Swapping residues in an antibody Fv against a YCII-related protein

The target is a YCII-related domain-containing protein from Aliidongia.

Target sequence: MFAVILSYVRPLEEVDQALAAHRAFLADFYAAGFGIASGRQVGRTGGVIIATAPSRAALEAELEKDPFKVKGLAQYDIYEFTPTMTHPALKGVVN

Starting Fv, numbered sequentially along each chain: VH: QVQLVQSGSELKKPGASVKVSCKASEYDIYSSVHNWVKQAPGQGFEWMGWILLEFDKTTYAQGFTGRFVFSLDTSVSTAYLQISSLKAEDTATYYCANQLLPFLQYWGQGTTVTVSS VL: DVVMTQTPPSLPVNPGEPASISCRSSQSLSEEMAKFGSHWYLQKPGQSPQLLIYKLSNRASGVPDRFSGSGSGTDFTLKISWVEAEDVGVYFCSQLQGTPFTFGGGTKLEIK

Every structure and binding outcome here comes from prediction, and none from measurement.

1. The starting Fv is the first template. Its heavy-chain E54 makes a backbone hydrogen bond with target R23, light-chain E32 rests on target P54, and light-chain L96 grazes target A31 and A32. What follows from heavy-chain E54->Y with light-chain E32->V and L96->F? Predicted affinity is far lower, and the template stays. The variant cannot be placed reliably on the target, so its contacts offer no explanation.

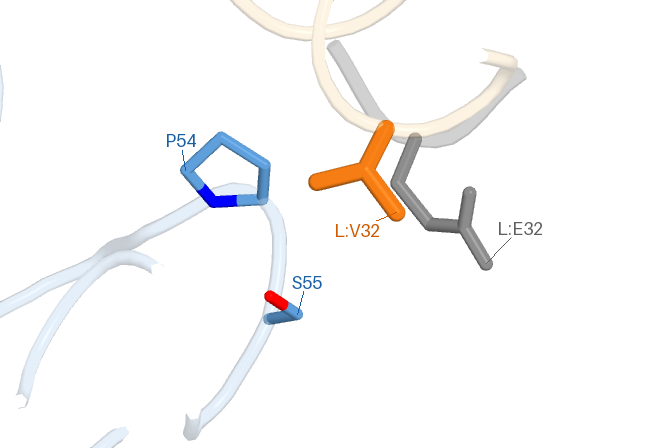
Light-chain E32->V is overlaid on the starting pose near target P54 and S55, with the old side chain gray, the new one orange and the target blue. Here and below, any dashes link polar atoms that lie close in one sampled model; the description keeps to bonds found in a majority of the models.

2. Light-chain F101 has no lasting contact with the target. Does F101->I matter? The swap is predicted to be neutral and is not kept. Isoleucine also stays off the target, which may explain the tolerance, although heavy-chain L101 gains contact with target G33.

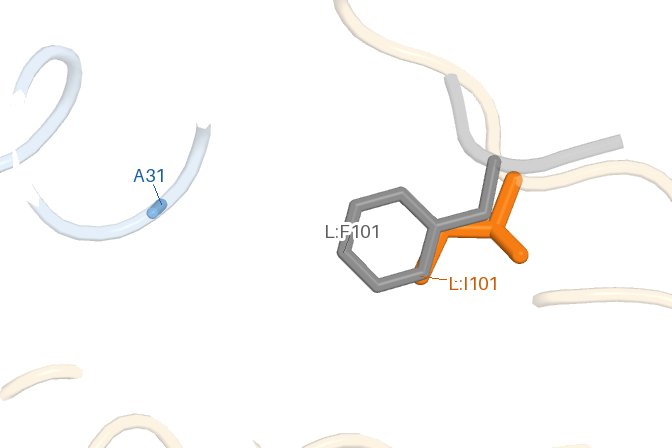
Light-chain F101->I is shown with target A31.

3. Heavy-chain F55 lies against target R23, L26, A27 and Y30, heavy-chain L101 meets target T52 and V93, and light-chain L96 skims target A31 and A32. How do heavy-chain F55->K and L101->F fare with light-chain L96->Y? The variant is a much poorer predicted binder and is dropped. No dependable pose emerges. Putting a charge where a ring covered a largely nonpolar helix face is plausibly costly, but this step cannot separate the swaps.

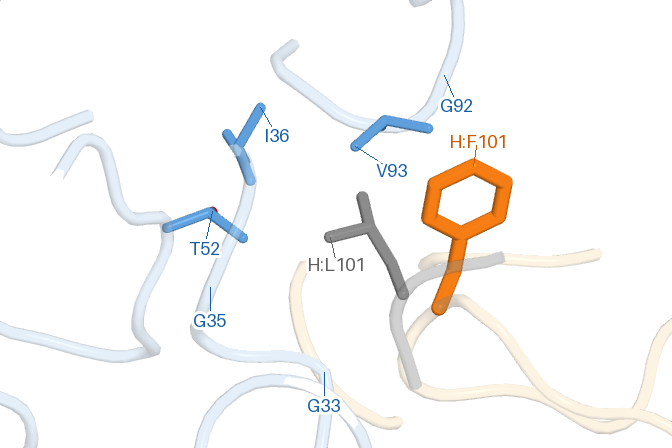
Heavy-chain L101->F is shown with target G33, I36, T52 and V93.

4. Heavy-chain I or L can both offer a nonpolar surface, and the template's heavy-chain L100 contacts target V93. Light-chain F36 covers target G33, T52, A53 and P54, while light-chain L96 just reaches target A31 and A32. What comes of heavy-chain L100->I with light-chain F36->W and L96->F? Predicted affinity is higher, and this variant becomes the template. Light-chain W36 meets target G33, F34, A53 and P54, light-chain F96 settles on target A32, and heavy-chain I100 only brushes target V93. The larger rings may fit the surface around these small target residues more fully.

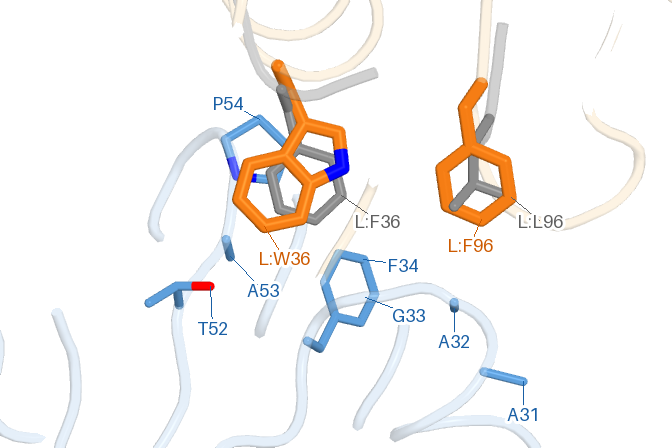
Light-chain F36->W and L96->F are shown with target A32, G33, F34 and P54.

5. Light-chain F96, in CDR-L3, now sits on target A32. What if F96->L alone restores the leucine? The reversal is predicted to be deleterious, so the template keeps phenylalanine. Leucine holds no stable contact here, suggesting that the ring's reach to target A32 helps in this background.

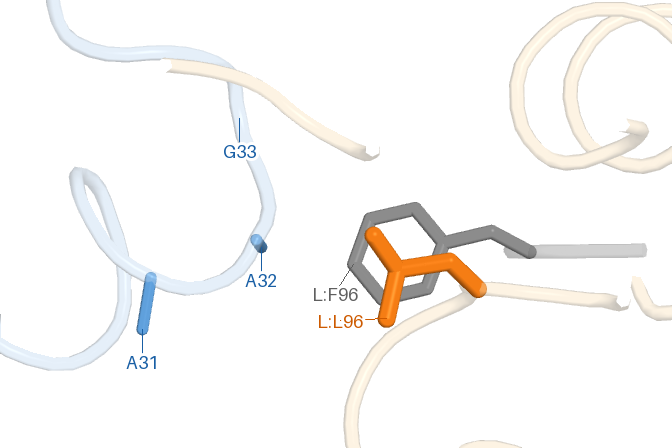
Light-chain F96->L is shown with target A31, A32 and G33.

6. Heavy-chain Q105 and light-chain K35 and G37 all lack persistent target contacts. What is the effect of heavy-chain Q105->R with light-chain K35->R and G37->R? Predicted affinity is lower, and the swaps are discarded. None of the arginines engages the target, so the cost may be indirect, through added charge or altered loop shape.

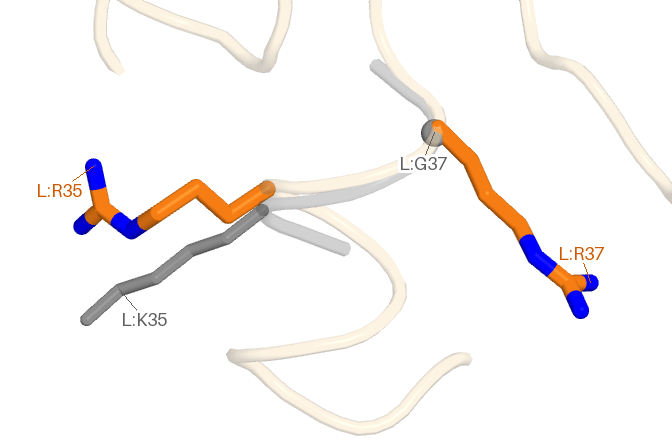
Light-chain G37->R and K35->R are shown, with no target residue close enough to draw.

7. Heavy-chain F103, light-chain K55 and light-chain T99 lightly touch target G92, N95 and A31, respectively. What about heavy-chain F103->P with light-chain K55->Y and T99->Y? The combination is predicted to be strongly deleterious, and the template stands. Of the new residues, only light-chain Y99 still grazes the target, while heavy-chain L101 picks up target G33. Such small changes hardly explain the drop; proline may distort CDR-H3.

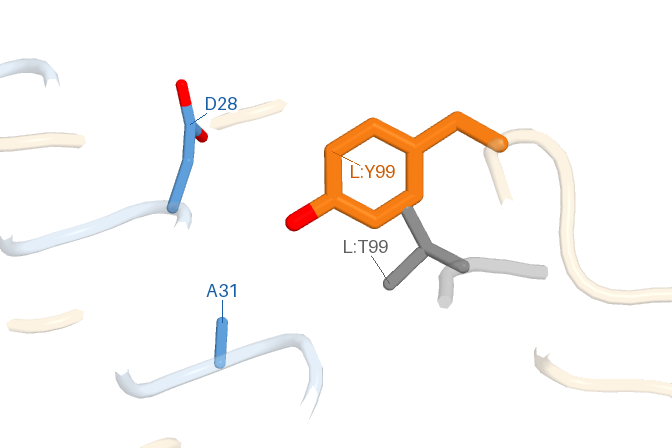
Light-chain T99->Y is shown with target D28 and A31.

8. Light-chain G37, in CDR-L1, has no regular partner on the target. How does G37->R do alone? It gives a poorer predicted binder and is set aside. The arginine finds no partner either, though heavy-chain L101 gains target G33. A bulky replacement for glycine may burden the loop when it makes no compensating interaction.

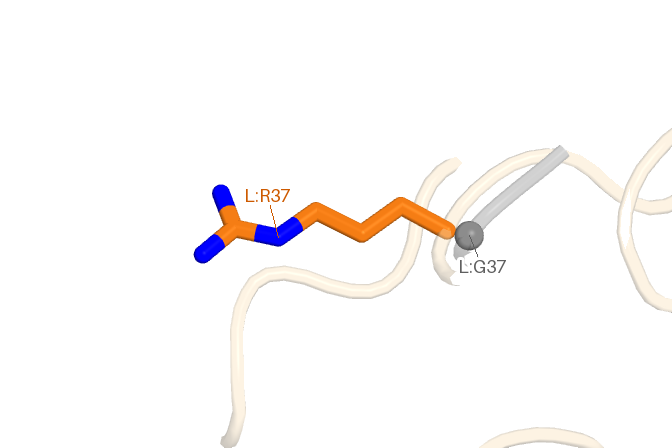
Light-chain G37->R is shown, with no target residue in drawing range.

9. Light-chain F96 leans on target A32, while light-chain G37 and P100 hold no target contact. What happens when light-chain G37->R, F96->L and P100->R come together? The result is a better predicted binder and the new template. Light-chain R37 hydrogen-bonds to the backbone of target A32, light-chain L96 rests against that same alanine, and light-chain R100 stays off the target. Heavy-chain V33 and Q99 gain contact with target Y30 and A31, respectively, and light-chain K55 bonds to the backbone of target N95. Swaps that hurt separately thus belong to a favorable combination. Losing the proline may let the loops resettle, but that swap is never tested alone.

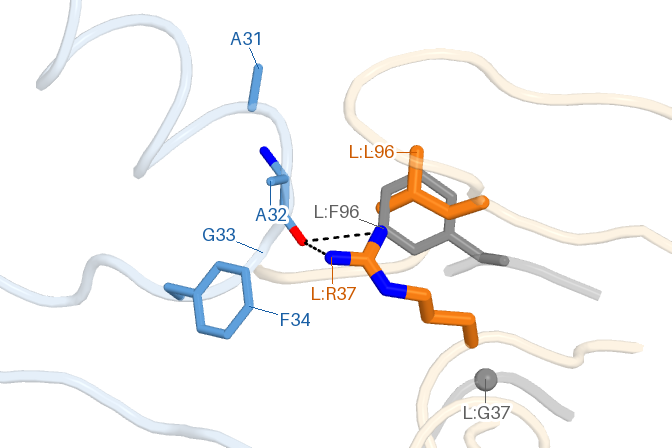
Light-chain F96->L and G37->R are shown with target A31, A32, G33 and F34.

10. Heavy-chain H34, in CDR-H1, does not engage the target. What does H34->N do? Predicted affinity is about the same, and the template is retained. Asparagine makes no contact either. The bond from light-chain K55 to target N95 disappears, which suggests it contributes little.

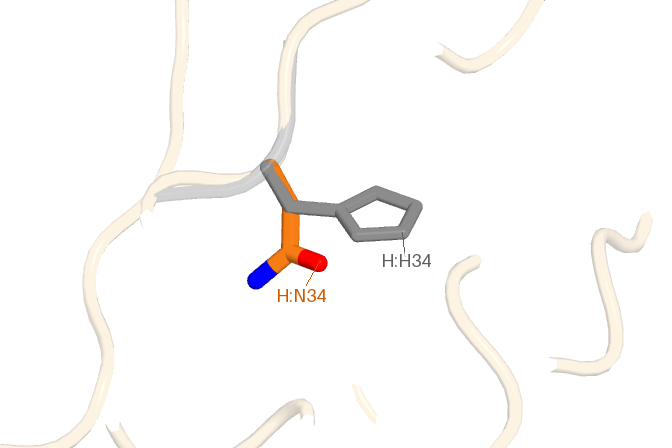
Heavy-chain H34->N is shown, with no target residue near enough to include.

11. Heavy-chain W50 covers target A27 and A31, heavy-chain F55 spans target R23, L26, A27 and Y30, and heavy-chain L101 touches target T52 and V93. How do W50->F, F55->H and L101->F fare together? They are predicted to be deleterious and are not kept. Heavy-chain F50 loses target A27, and heavy-chain H55 trades packing against target R23 for a bond to its backbone. Heavy-chain F101 adds target G33, G35, I36 and V94. Reduced nonpolar cover of the helix may outweigh those additions, though no swap is isolated.

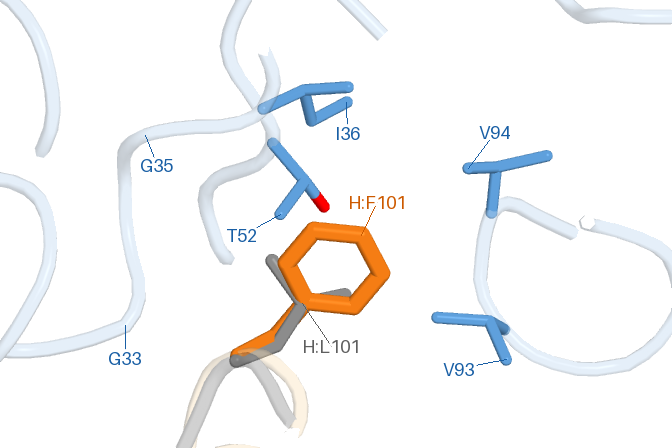
Heavy-chain L101->F is shown with target G33, G35, I36, T52, V93 and V94.

12. Heavy-chain V33 meets target Y30 and A31, heavy-chain F55 lies along the same helix, and light-chain K55 bonds to target N95. What results from heavy-chain V33->P and F55->W with light-chain K55->Q? Predicted affinity is far lower, leaving the template in place. Heavy-chain W55 keeps the helix contacts and light-chain R37 presses against target A32, but heavy-chain P33 loses target Y30, heavy-chain L101 loses target T52, and light-chain Q55 disengages. The proline or the bulkier ring may disturb the fit.

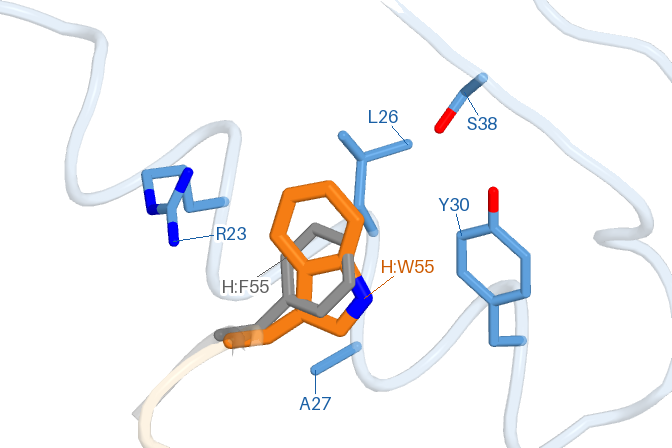
Heavy-chain F55->W is shown with target R23, L26, A27 and Y30.

13. Light-chain E32 lies against target P54. Does shortening it with E32->D make a difference? The swap is predicted to be neutral and is not adopted. Aspartate only skims target P54 and S55, and light-chain K55 loses its bond to target N95. The full reach of glutamate appears dispensable.

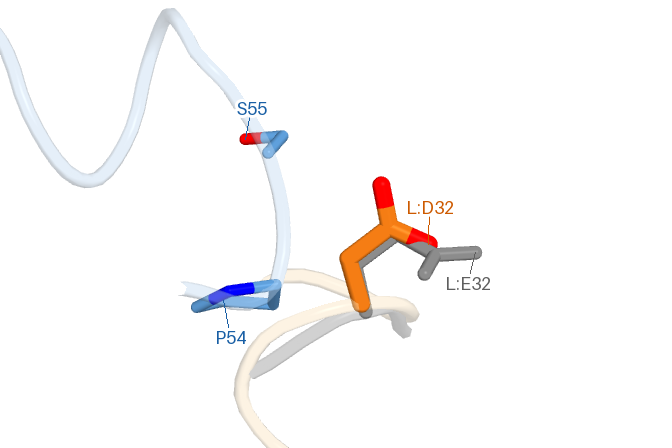
Light-chain E32->D is shown with target P54 and S55.

14. Heavy-chain L101 contacts target T52 and V93, light-chain M33 target P54, and light-chain L96 target A32. What of heavy-chain L101->I with light-chain M33->Y and L96->I? This is a poorer predicted binder, so the template stays. Light-chain Y33 adds target A58 and light-chain I96 keeps target A32, but heavy-chain I101 exchanges target T52 for G33. Light-chain W36 also loses target T52, and heavy-chain V33 loses target Y30. The changed side-chain shapes may shift packing across the interface.

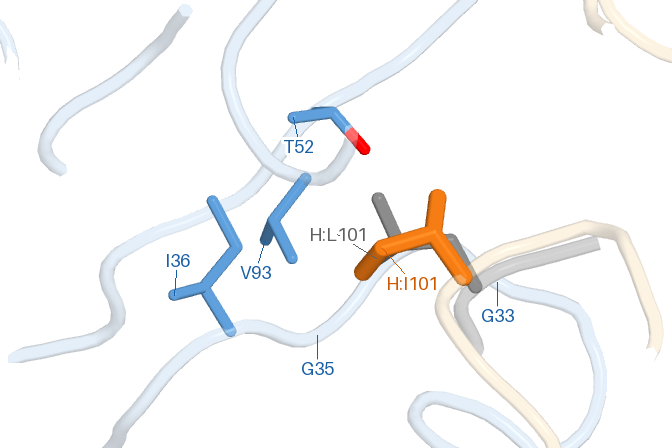
Heavy-chain L101->I is shown with target G33, T52 and V93.

15. Light-chain W36 covers target G33, F34 and T52 through P54, light-chain K55 bonds to target N95, and light-chain G98 brushes target A31 and A32. Where do W36->Y, K55->R and G98->Y lead? Predicted affinity is essentially unchanged, and so is the template. Light-chain Y36 keeps target P54 and bonds to the backbone of target G33, while light-chain R55 preserves the bond to target N95. Light-chain Y98 reaches target D28, A32 and E62, hydrogen-bonding to the last. These gains may offset the lost tryptophan packing.

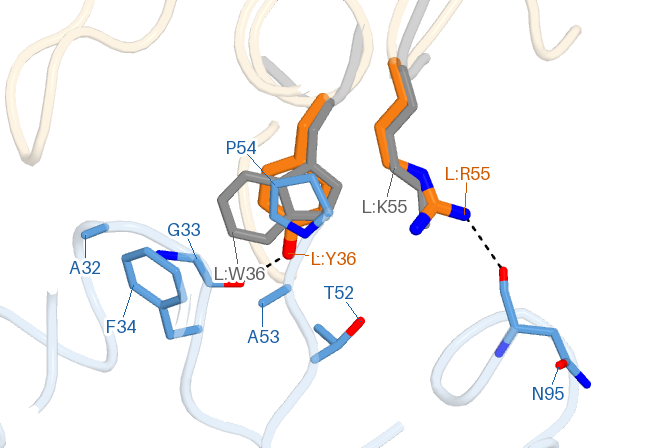
Light-chain W36->Y and K55->R are shown with target G33, F34, P54 and N95.

16. Light-chain K35 makes no sustained target contact. What does K35->R do by itself? It is predicted to be neutral and is left out. Arginine keeps the charge and stays off the target, which likely explains the tolerance. The bond from light-chain K55 to target N95 again lapses.

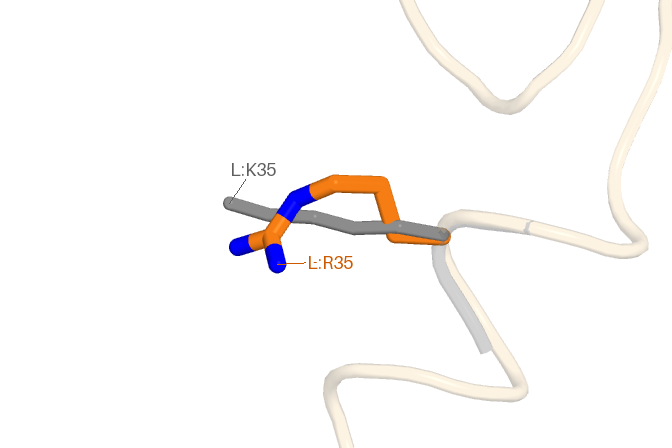
Light-chain K35->R is shown, with no target residue close enough to draw.

17. Heavy-chain Y30, in CDR-H1, has no stable hold on the target. How does Y30->R fare? The swap is predicted to be beneficial and enters the template. Arginine forms no lasting contact, and light-chain K55 loses its bond to target N95, so the contacts do not explain the gain.

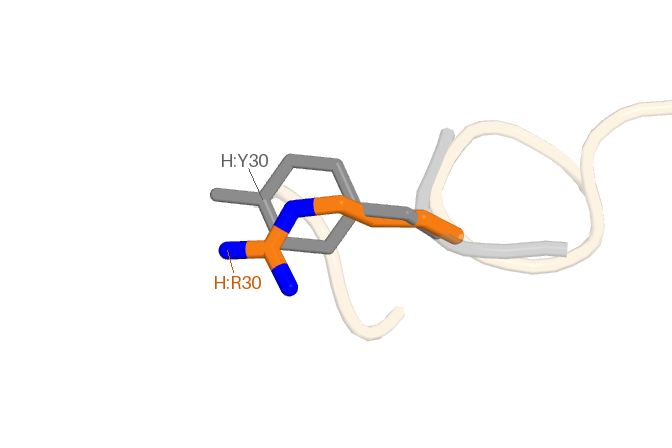
Heavy-chain Y30->R is shown, with no target residue in drawing range.

The design from step 17 is the best overall, a far better predicted binder than the start, with a confidently modelled interface. It carries heavy-chain Y30->R and L100->I and light-chain F36->W, G37->R and P100->R, with light-chain position 96 back at leucine.

Final Fv: VH: QVQLVQSGSELKKPGASVKVSCKASEYDIRSSVHNWVKQAPGQGFEWMGWILLEFDKTTYAQGFTGRFVFSLDTSVSTAYLQISSLKAEDTATYYCANQILPFLQYWGQGTTVTVSS VL: DVVMTQTPPSLPVNPGEPASISCRSSQSLSEEMAKWRSHWYLQKPGQSPQLLIYKLSNRASGVPDRFSGSGSGTDFTLKISWVEAEDVGVYFCSQLQGTRFTFGGGTKLEIK

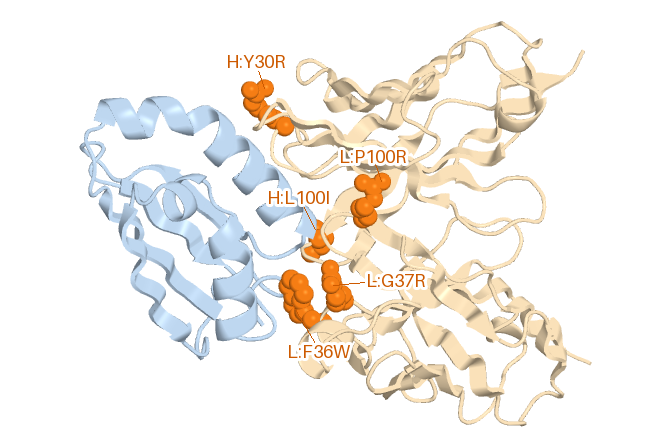
The whole final complex shows the target in pale blue, the binder in pale orange and the side chains that differ from the start as orange spheres.

The predictions favor nonpolar cover of the target helix from R23 to A32. Aromatic heavy-chain W50 and F55 supply it, alongside aliphatic heavy-chain V33 and L52 and light-chain L96, with light-chain T99 also in contact. Polar links accompany this packing: heavy-chain K57 forms a salt bridge with target D28, and heavy-chain E54 and Q99 make backbone-mediated hydrogen bonds with target R23 and A31. On the target's loops, the favored arrangement has a large aromatic at light-chain 36 over G33 and P54, light-chain E32 and M33 beside target P54, heavy-chain P102 on target G33, and a leucine at heavy-chain 101 against target T52 and V93.

The predictions disfavor the combinations that replace heavy-chain F55 or L101 or put proline at heavy-chain 33 or 103, although none of those swaps is tested alone. They favor arginine at heavy-chain 30 without any direct contact, and at light-chain 37 only in the company of light-chain L96 and R100. Extra contacts alone do not ensure higher predicted affinity, so each swap is best judged in the template that will carry it.